The site on this eukaryotic glutaredoxin domain-containing protein posed a mixed chemical problem. A tryptophan, a proline and a phenylalanine offered nonpolar surface around a cysteine, while nearby loops and helices presented charged and hydrogen-bonding groups. A 77-residue minibinder had to accommodate both kinds of chemistry.

Target: MSSSQAMMRVQQLISSAFVVVFSKSWCPFCDRVKHIFRTLGVSIKVVELNEEKDGSAMQTALYELTRQRTVPNVFINGQHLGGCDQVMELERKGALKKLLEPVLTA

Starting binder: QNKDYEAVDEVDVTGLSEAELKEAHREMAEKYLGEDWEKLMEKVEEDGFFGAKYGDWVFAFDEKSDGSLLLVLWRRR

Predicted complex (target, then binder):
Amino acid sequence: MSSSQAMMRVQQLISSAFVVVFSKSWCPFCDRVKHIFRTLGVSIKVVELNEEKDGSAMQTALYELTRQRTVPNVFINGQHLGGCDQVMELERKGALKKLLEPVLTA
Amino acid sequence: QNKDYEAVDEVDVTGLSEAELKEAHREMAEKYLGEDWEKLMEKVEEDGFFGAKYGDWVFAFDEKSDGSLLLVLWRRR
């Protein structure tokens, strides 16, 4: 996959769901983030980069787009949120629910 | 709670060059994996991007809000 194609794919995925998590299936920080969203009752789109044919190119595209090299790499409403630390901080403060209001199930 | 994993060590790798980052991985793998340390390092080098797994051992990165970057070694139970 070319760098242009990887960037296109990443941008399409970012816009494909309200919450998108770029992940690796064996990463403990990724598991923690998934658990937080699922405990809140929020559907998430998970992209497992270690299972993607072009995961390395996609991770490079994510870095070019966000300056984050790491997983989990989280987007909410098409906007880059950050990684596990940022999600945990927002959840701890109660602010994560606020960002998720459009998709929360009461 | 990450019931399947235990964090066994971490090191601050903020601002390290690629070579320094690789050495930080090696030092930590040598410390904990015994004779298997080279196998985990092969995965670090093969994957070419952040994160690696060999057997029950995982290198993962905790990128903090303040911009610091921690390399964390996890063991699956």
């Amino acid at each position: 996959m070319s760098s242009s194609q990887a960037m296109m794919r990443v941008q399409q995925l970012i816009s494909s769901a309200f919450v998108v998590v770029f992940s690796k299936s064996w990463c403990p920080f990724c598991d923690r983030v998934k658990h937080i969203f699922r405990t809140l009752g929020v559907s998430i789109k998970v992209v497992e980069l270690n299972e993607e044919k072009d995961g390395s190119a996609m991770q490079t595209a994510l870095y070019e787009l966000t300056r984050q090299r790491t997983v989990p790499n989280v987007f909410i409403n098409g906007q880059h949120l950050g990684g596990c630390d940022q999600v945990m901080e927002l959840e701890r403060k109660g602010a994560l629910k606020k960002l998720l209001e459009p998709v929360l199930t009461a | 709670q990450n019931k399947d994993y235990e964090a066994v060590d971490e090191v601050d790798v903020t601002g390290l060059s690629e070579a320094e980052l690789k050495e930080a991985h090696r030092e930590m793998a040598e410390k904990y994996l015994g004779e298997d340390w080279e196998k985990l390092m092969e995965k670090v080098e093969e994957d070419g991007f952040f994160g690696a797994k060999y057997g029950d051992w995982v290198f993962a990165f905790d990128e903090k809000s303040d911009g610091s970057l921690l390399l964390v070694l996890w063991r699956r139970r």

All structures and outcomes here were predicted by a model, and none was tested experimentally. Each mutant was made from and compared with the template, meaning the best design so far. Edits always refer to the binder.

## Mutant 1

With F50L in a loop and W74Y in strand 4, predicted affinity fell sharply. L50 kept the backbone hydrogen bond to target K24 and the contact with R69, but exchanged T70 for Q59. Y74 still lay against target P28 and F29. Elsewhere, binder K64 and V72 lost their packing against target D85 and F29, respectively. Neither edit could be blamed individually.

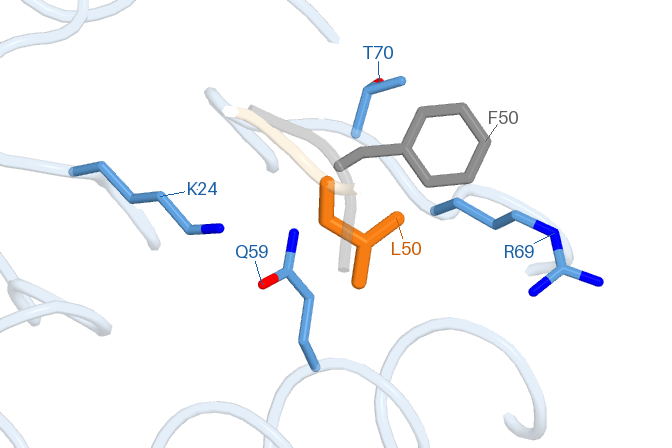
F50L near target K24, Q59, R69 and T70, with the old side chain gray, the new one orange and target residues blue. Only one of the repeated predictions is pictured each time, with dashes for its possible hydrogen bonds; some don't hold up in repeat predictions, and the text doesn't count them.

## Mutant 2

K53D in strand 2 and the loop edit S65K were together predicted to be deleterious. D53 stayed against target W26 and added a hydrogen bond to it. K65 kept the backbone hydrogen bond to target D85 but lost serine's side-chain bond, forming a salt bridge with E89 while approaching the like charge of K93. That loss and repulsion may have outweighed the gains, which included a salt bridge from binder D47 to target K24.

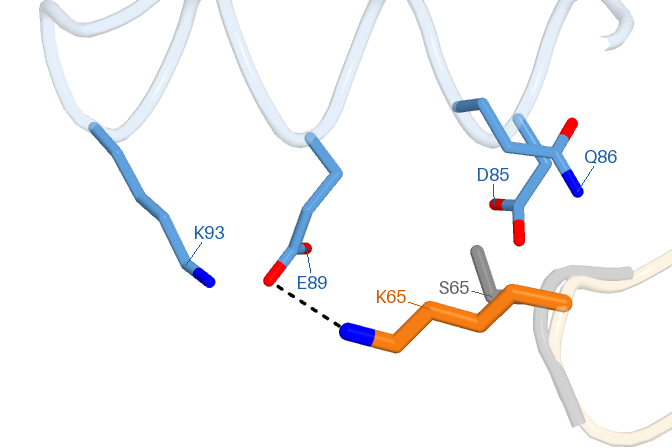
S65K with target D85, Q86, E89 and K93.

## Mutant 3

The combination of A60M in strand 3 with L69I and V72Y in strand 4 was computed to be highly unfavorable. The model could not place the binder reliably. In the template, A60 and V72 both rested against target F29, while L69 only grazed T70. Enlarging both neighbors of F29 may have crowded it.

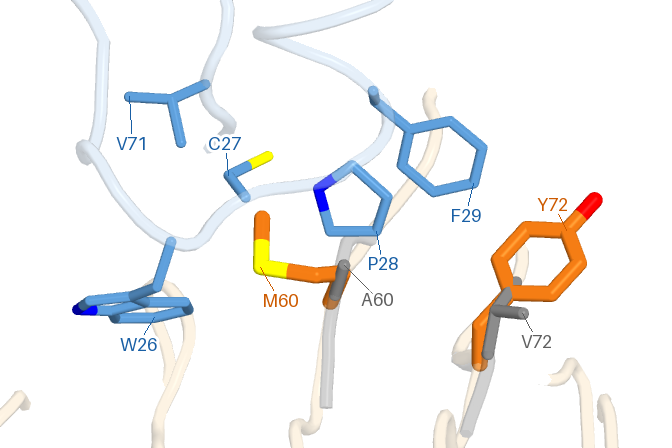
A60M and V72Y around target W26, C27, P28, F29 and V71.

## Mutant 4

Y5K in strand 1, F50L and A52I in strand 2 caused a large fall in predicted affinity. Y5 had covered target P28, F50 had engaged K24, R69 and T70, and A52 had brushed W26. No dependable binding mode emerged, so the new contacts could not explain the result.

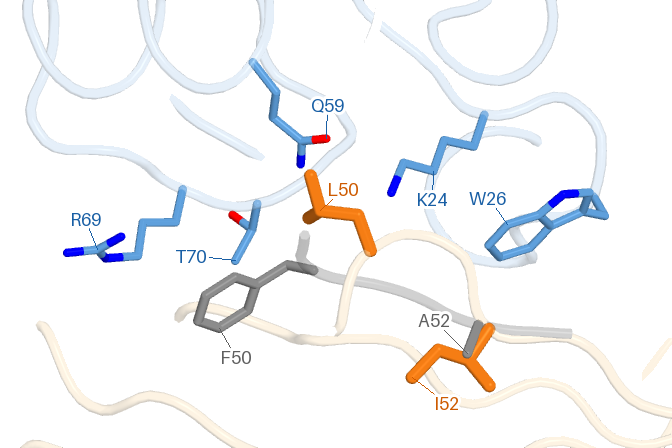
F50L and A52I near target K24, W26, Q59, R69 and T70, with the mutant superimposed on the template's pose.

## Mutant 5

Predicted affinity rose with E63D, in strand 3. The aspartate retained glutamate's hydrogen bond to target T70, added packing against that residue and made a backbone hydrogen bond to Q86. One methylene shorter, it probably allowed a closer fit while keeping the same hydrogen-bonding group. This mutant became the template.

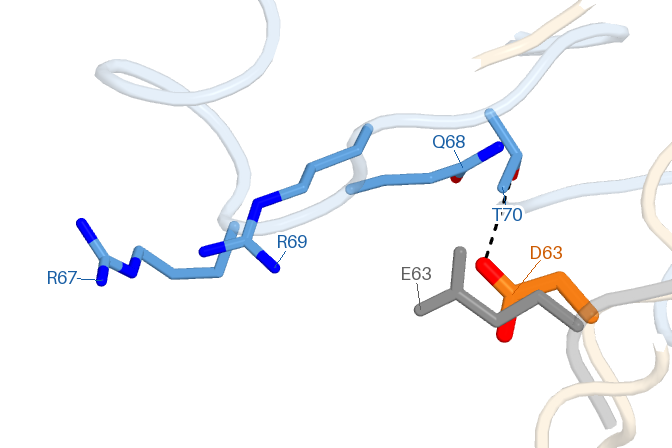
E63D beside target R67, Q68, R69 and T70.

## Mutant 6

E46N, in helix 2, was predicted to be neutral. Neither side chain made a lasting target contact, so the charge here seemed to matter little. Binder S65 gained a hydrogen bond to target Q86, but the edit was not kept.

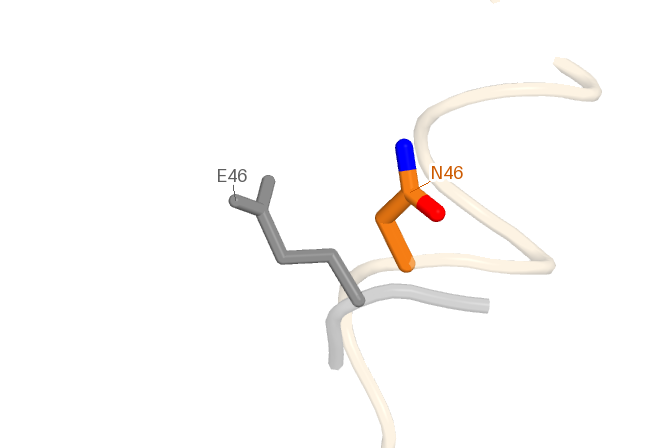
E46N, with no target residue close enough to be drawn.

## Mutant 7

A52E was computed to be unfavorable. Alanine had brushed target W26, and glutamate only skimmed W26 and K24, forming no salt bridge with the lysine. These faint contacts offered no clear explanation, though there may have been little room for a larger side chain.

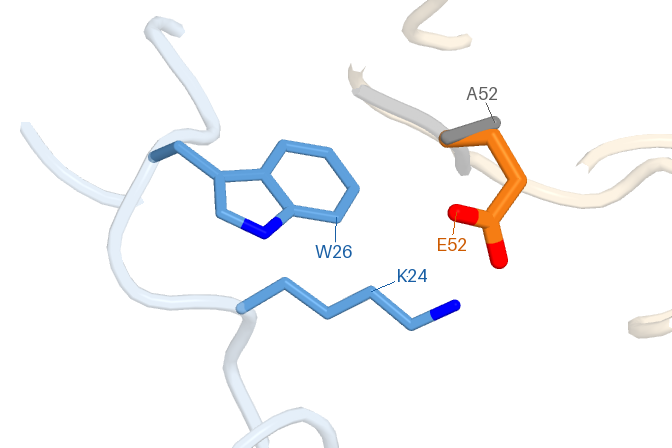
A52E near target K24 and W26.

## Mutant 8

The loop edits F50S and G51F, made with D63Q, were predicted to be strongly deleterious. The binder's placement became uncertain. F50 had engaged target K24 and R69, G51 had lain at the fringe of K24 and W26, and D63 had hydrogen-bonded to T70 and Q86. With two separate patches altered, the cause was unresolved.

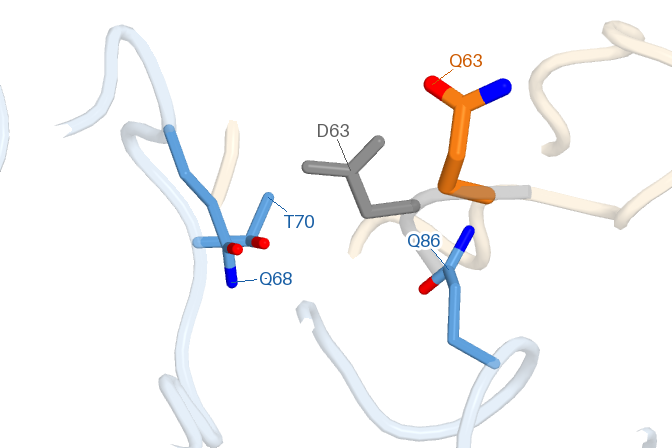
D63Q with target Q68, T70 and Q86.

## Mutant 9

The loop edit D47E left predicted affinity essentially unchanged. Aspartate had made only glancing contact with target K24 and W26, whereas the longer glutamate formed a salt bridge with K24. Such pairs often gain little because both charges must shed water. The template kept D47.

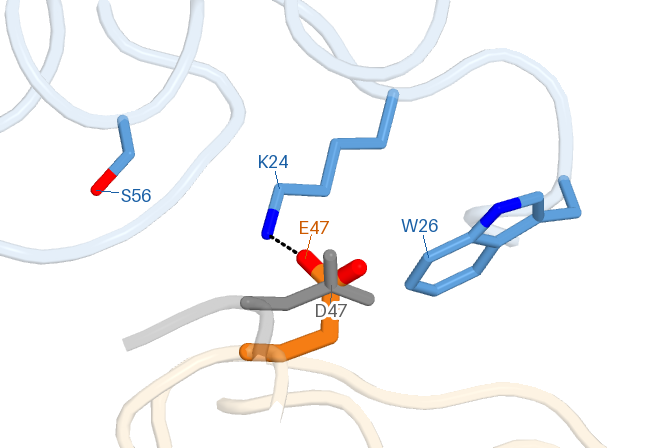
D47E near target K24, W26 and S56.

## Mutant 10

Pairing F50L with F61L in strand 3 was computed to be favorable. The leucines preserved nonpolar contact, L50 with target R69 and L61 with T70, although the backbone hydrogen bond from position 50 to K24 disappeared, as did binder D63's bond to T70. In return, binder D47 formed a salt bridge with target K24, S65 hydrogen-bonded to Q86, and D62 no longer sat near the like charge of D85.

The smaller side chains may have let the interface settle differently. Both entered the template, showing that F50L, present in mutants 1 and 4, was acceptable with a different partner.

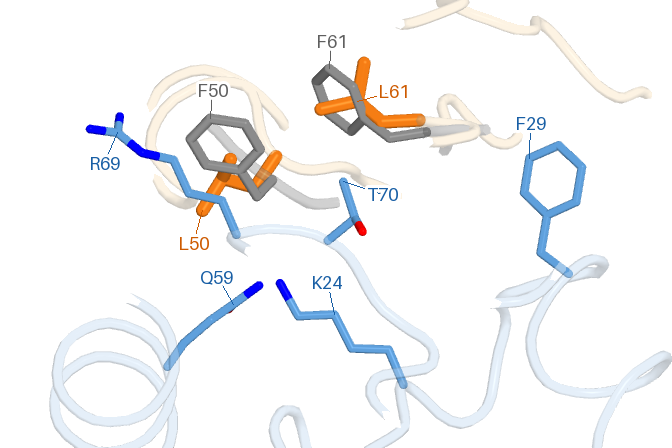
F50L and F61L with target K24, F29, Q59, R69 and T70.

## Mutant 11

E30K in helix 1 and the loop edits G48E and G51Y raised predicted affinity. Position 30 stayed clear of the target. E48 hydrogen-bonded to target S56, where glycine had made no stable contact. G51 had only brushed target W26, but Y51 nestled against K24, W26 and V71 and hydrogen-bonded to the V71 backbone. Tyrosine suited this spot by offering both a ring and a hydroxyl.

Binder F49 also gained packing against target Q59, T60 and R69, while L61 drew back from T70. The more extensive loop interface probably explained the rise, although no edit was isolated. All three were carried forward.

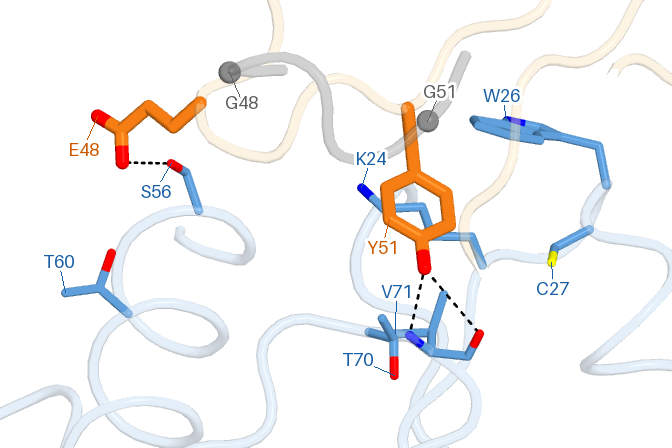
G51Y and G48E among target K24, W26, C27, S56, T60, T70 and V71.

## Mutant 12

Predicted affinity fell steeply with A52Q and the strand 3 edit V58A. Q52, like alanine, hardly met target W26. V58 had spanned target W26 and P28, but A58 reached only W26. Binder L61 regained target T70, yet E48 lost its bond to S56 and F49 left Q59 and T60. Thinner nonpolar cover and a loosened loop may both have contributed.

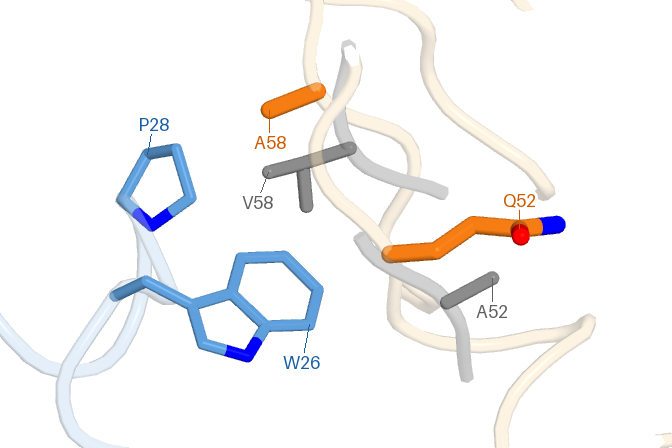
V58A and A52Q beside target W26 and P28.

## Mutant 13

E48M, A60S and L61A were jointly computed to be very unfavorable. M48 traded the hydrogen bond to target S56 for packing against Q59 and R69, while binder F49 lost Q59 and T60, suggesting that methionine had displaced it. S60 still met target F29, now with a polar side chain, and position 61 remained peripheral. The salt bridge to target K24 passed from binder D47 to E45, L50 regained R69, and D62 again approached the like charge of D85.

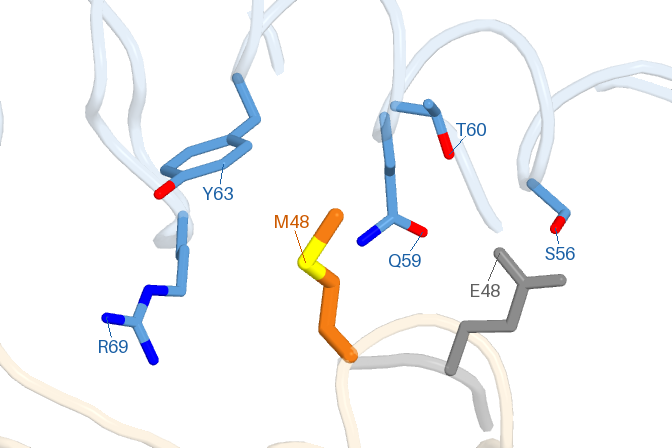
E48M with target S56, Q59, T60, Y63 and R69.

## Mutant 14

A60M alone was predicted to be severely deleterious, and the model found no convincing arrangement of the complex. Alanine's methyl group had sat against target F29, probably in a space too tight for methionine. This edit could have sufficed to explain mutant 3.

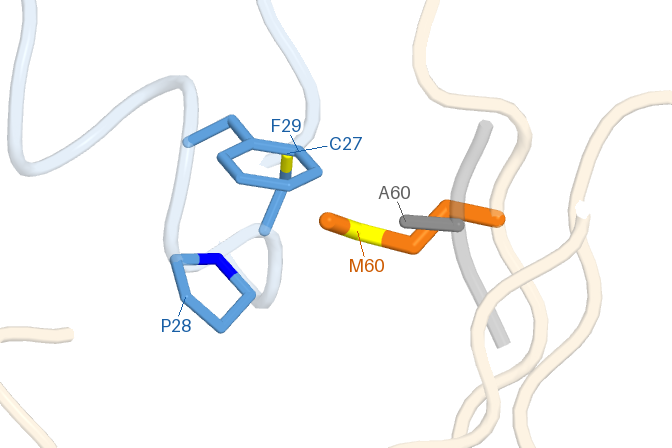
A60M beside target C27, P28 and F29.

## Mutant 15

Combining the loop edit N2R with E48Y and A60G lowered predicted affinity greatly. N2 had no persistent target contact in the template, but the other edits removed the carboxylate bonded to target S56 and the methyl against F29. Either loss could have mattered, but the modelled complex was too uncertain to tell.

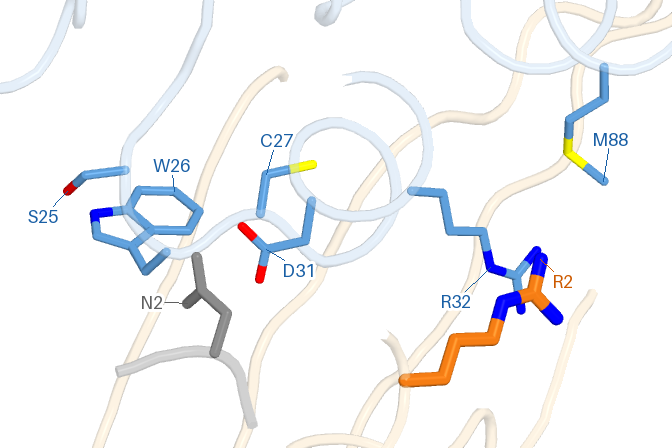
N2R near target S25, W26, C27, D31, R32 and M88, with the mutant overlaid on the template's pose.

## Mutant 16

N2V, V58M and W74I together were computed to be unfavorable. V2 stayed off the target, M58 kept valine's contacts with target W26 and P28, and I74 kept tryptophan's with P28 and F29. The unchanged partners left the result unexplained, though isoleucine offered less surface than tryptophan.

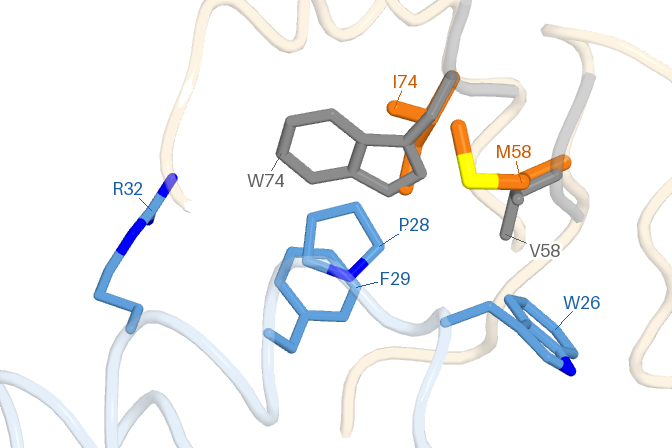
W74I and V58M against target W26, P28, F29 and R32.

## What the predictions favored

Mutant 11 was the best design overall, carrying E30K, G48E, F50L, G51Y, F61L and E63D. Its interface was confidently modelled, and its predicted affinity was far above that of the starting binder.

Final binder: QNKDYEAVDEVDVTGLSEAELKEAHREMAKKYLGEDWEKLMEKVEEDEFLYAKYGDWVFALDDKSDGSLLLVLWRRR

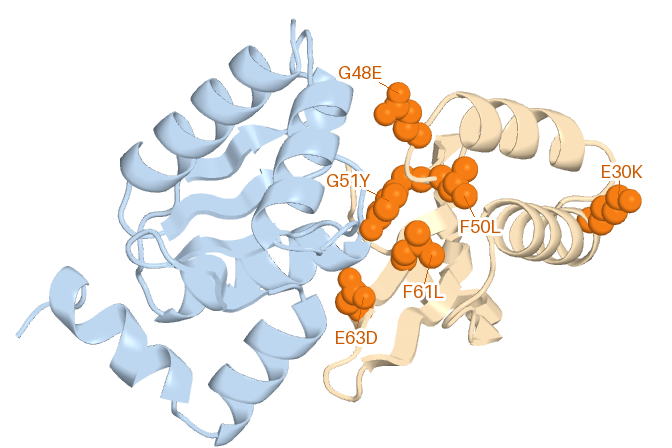
The final complex, with the target pale blue, the binder pale orange and the side chains that differ from the start as orange spheres.

The predictions favored close nonpolar cover over target W26, P28 and F29, supplied mainly by binder Y5, V58, A60, V72 and W74. Position 60 did best as alanine: methionine was deleterious alone, while serine and glycine appeared only in unfavorable combinations. Alanine was also preferred at 52, and no mutant replacing V58 or W74 improved on its template.

In the binder's loop, the favored arrangement had a hydrogen-bonding aromatic at 51 for target K24, W26 and V71, a nonpolar ring at 49 for Q59, T60 and R69, and acids at 47 and 48 for K24 and S56. Leucines at 50 and 61 were favorable as a pair. On the polar side, the model preferred a short acid at 63 for target T70, with K64 pairing with D85 and a small hydroxyl side chain at 65 bonding to D85, Q86 and E89. The predictions argued against crowding target F29, enlarging binder position 52, or assuming that an extra salt bridge would improve a design.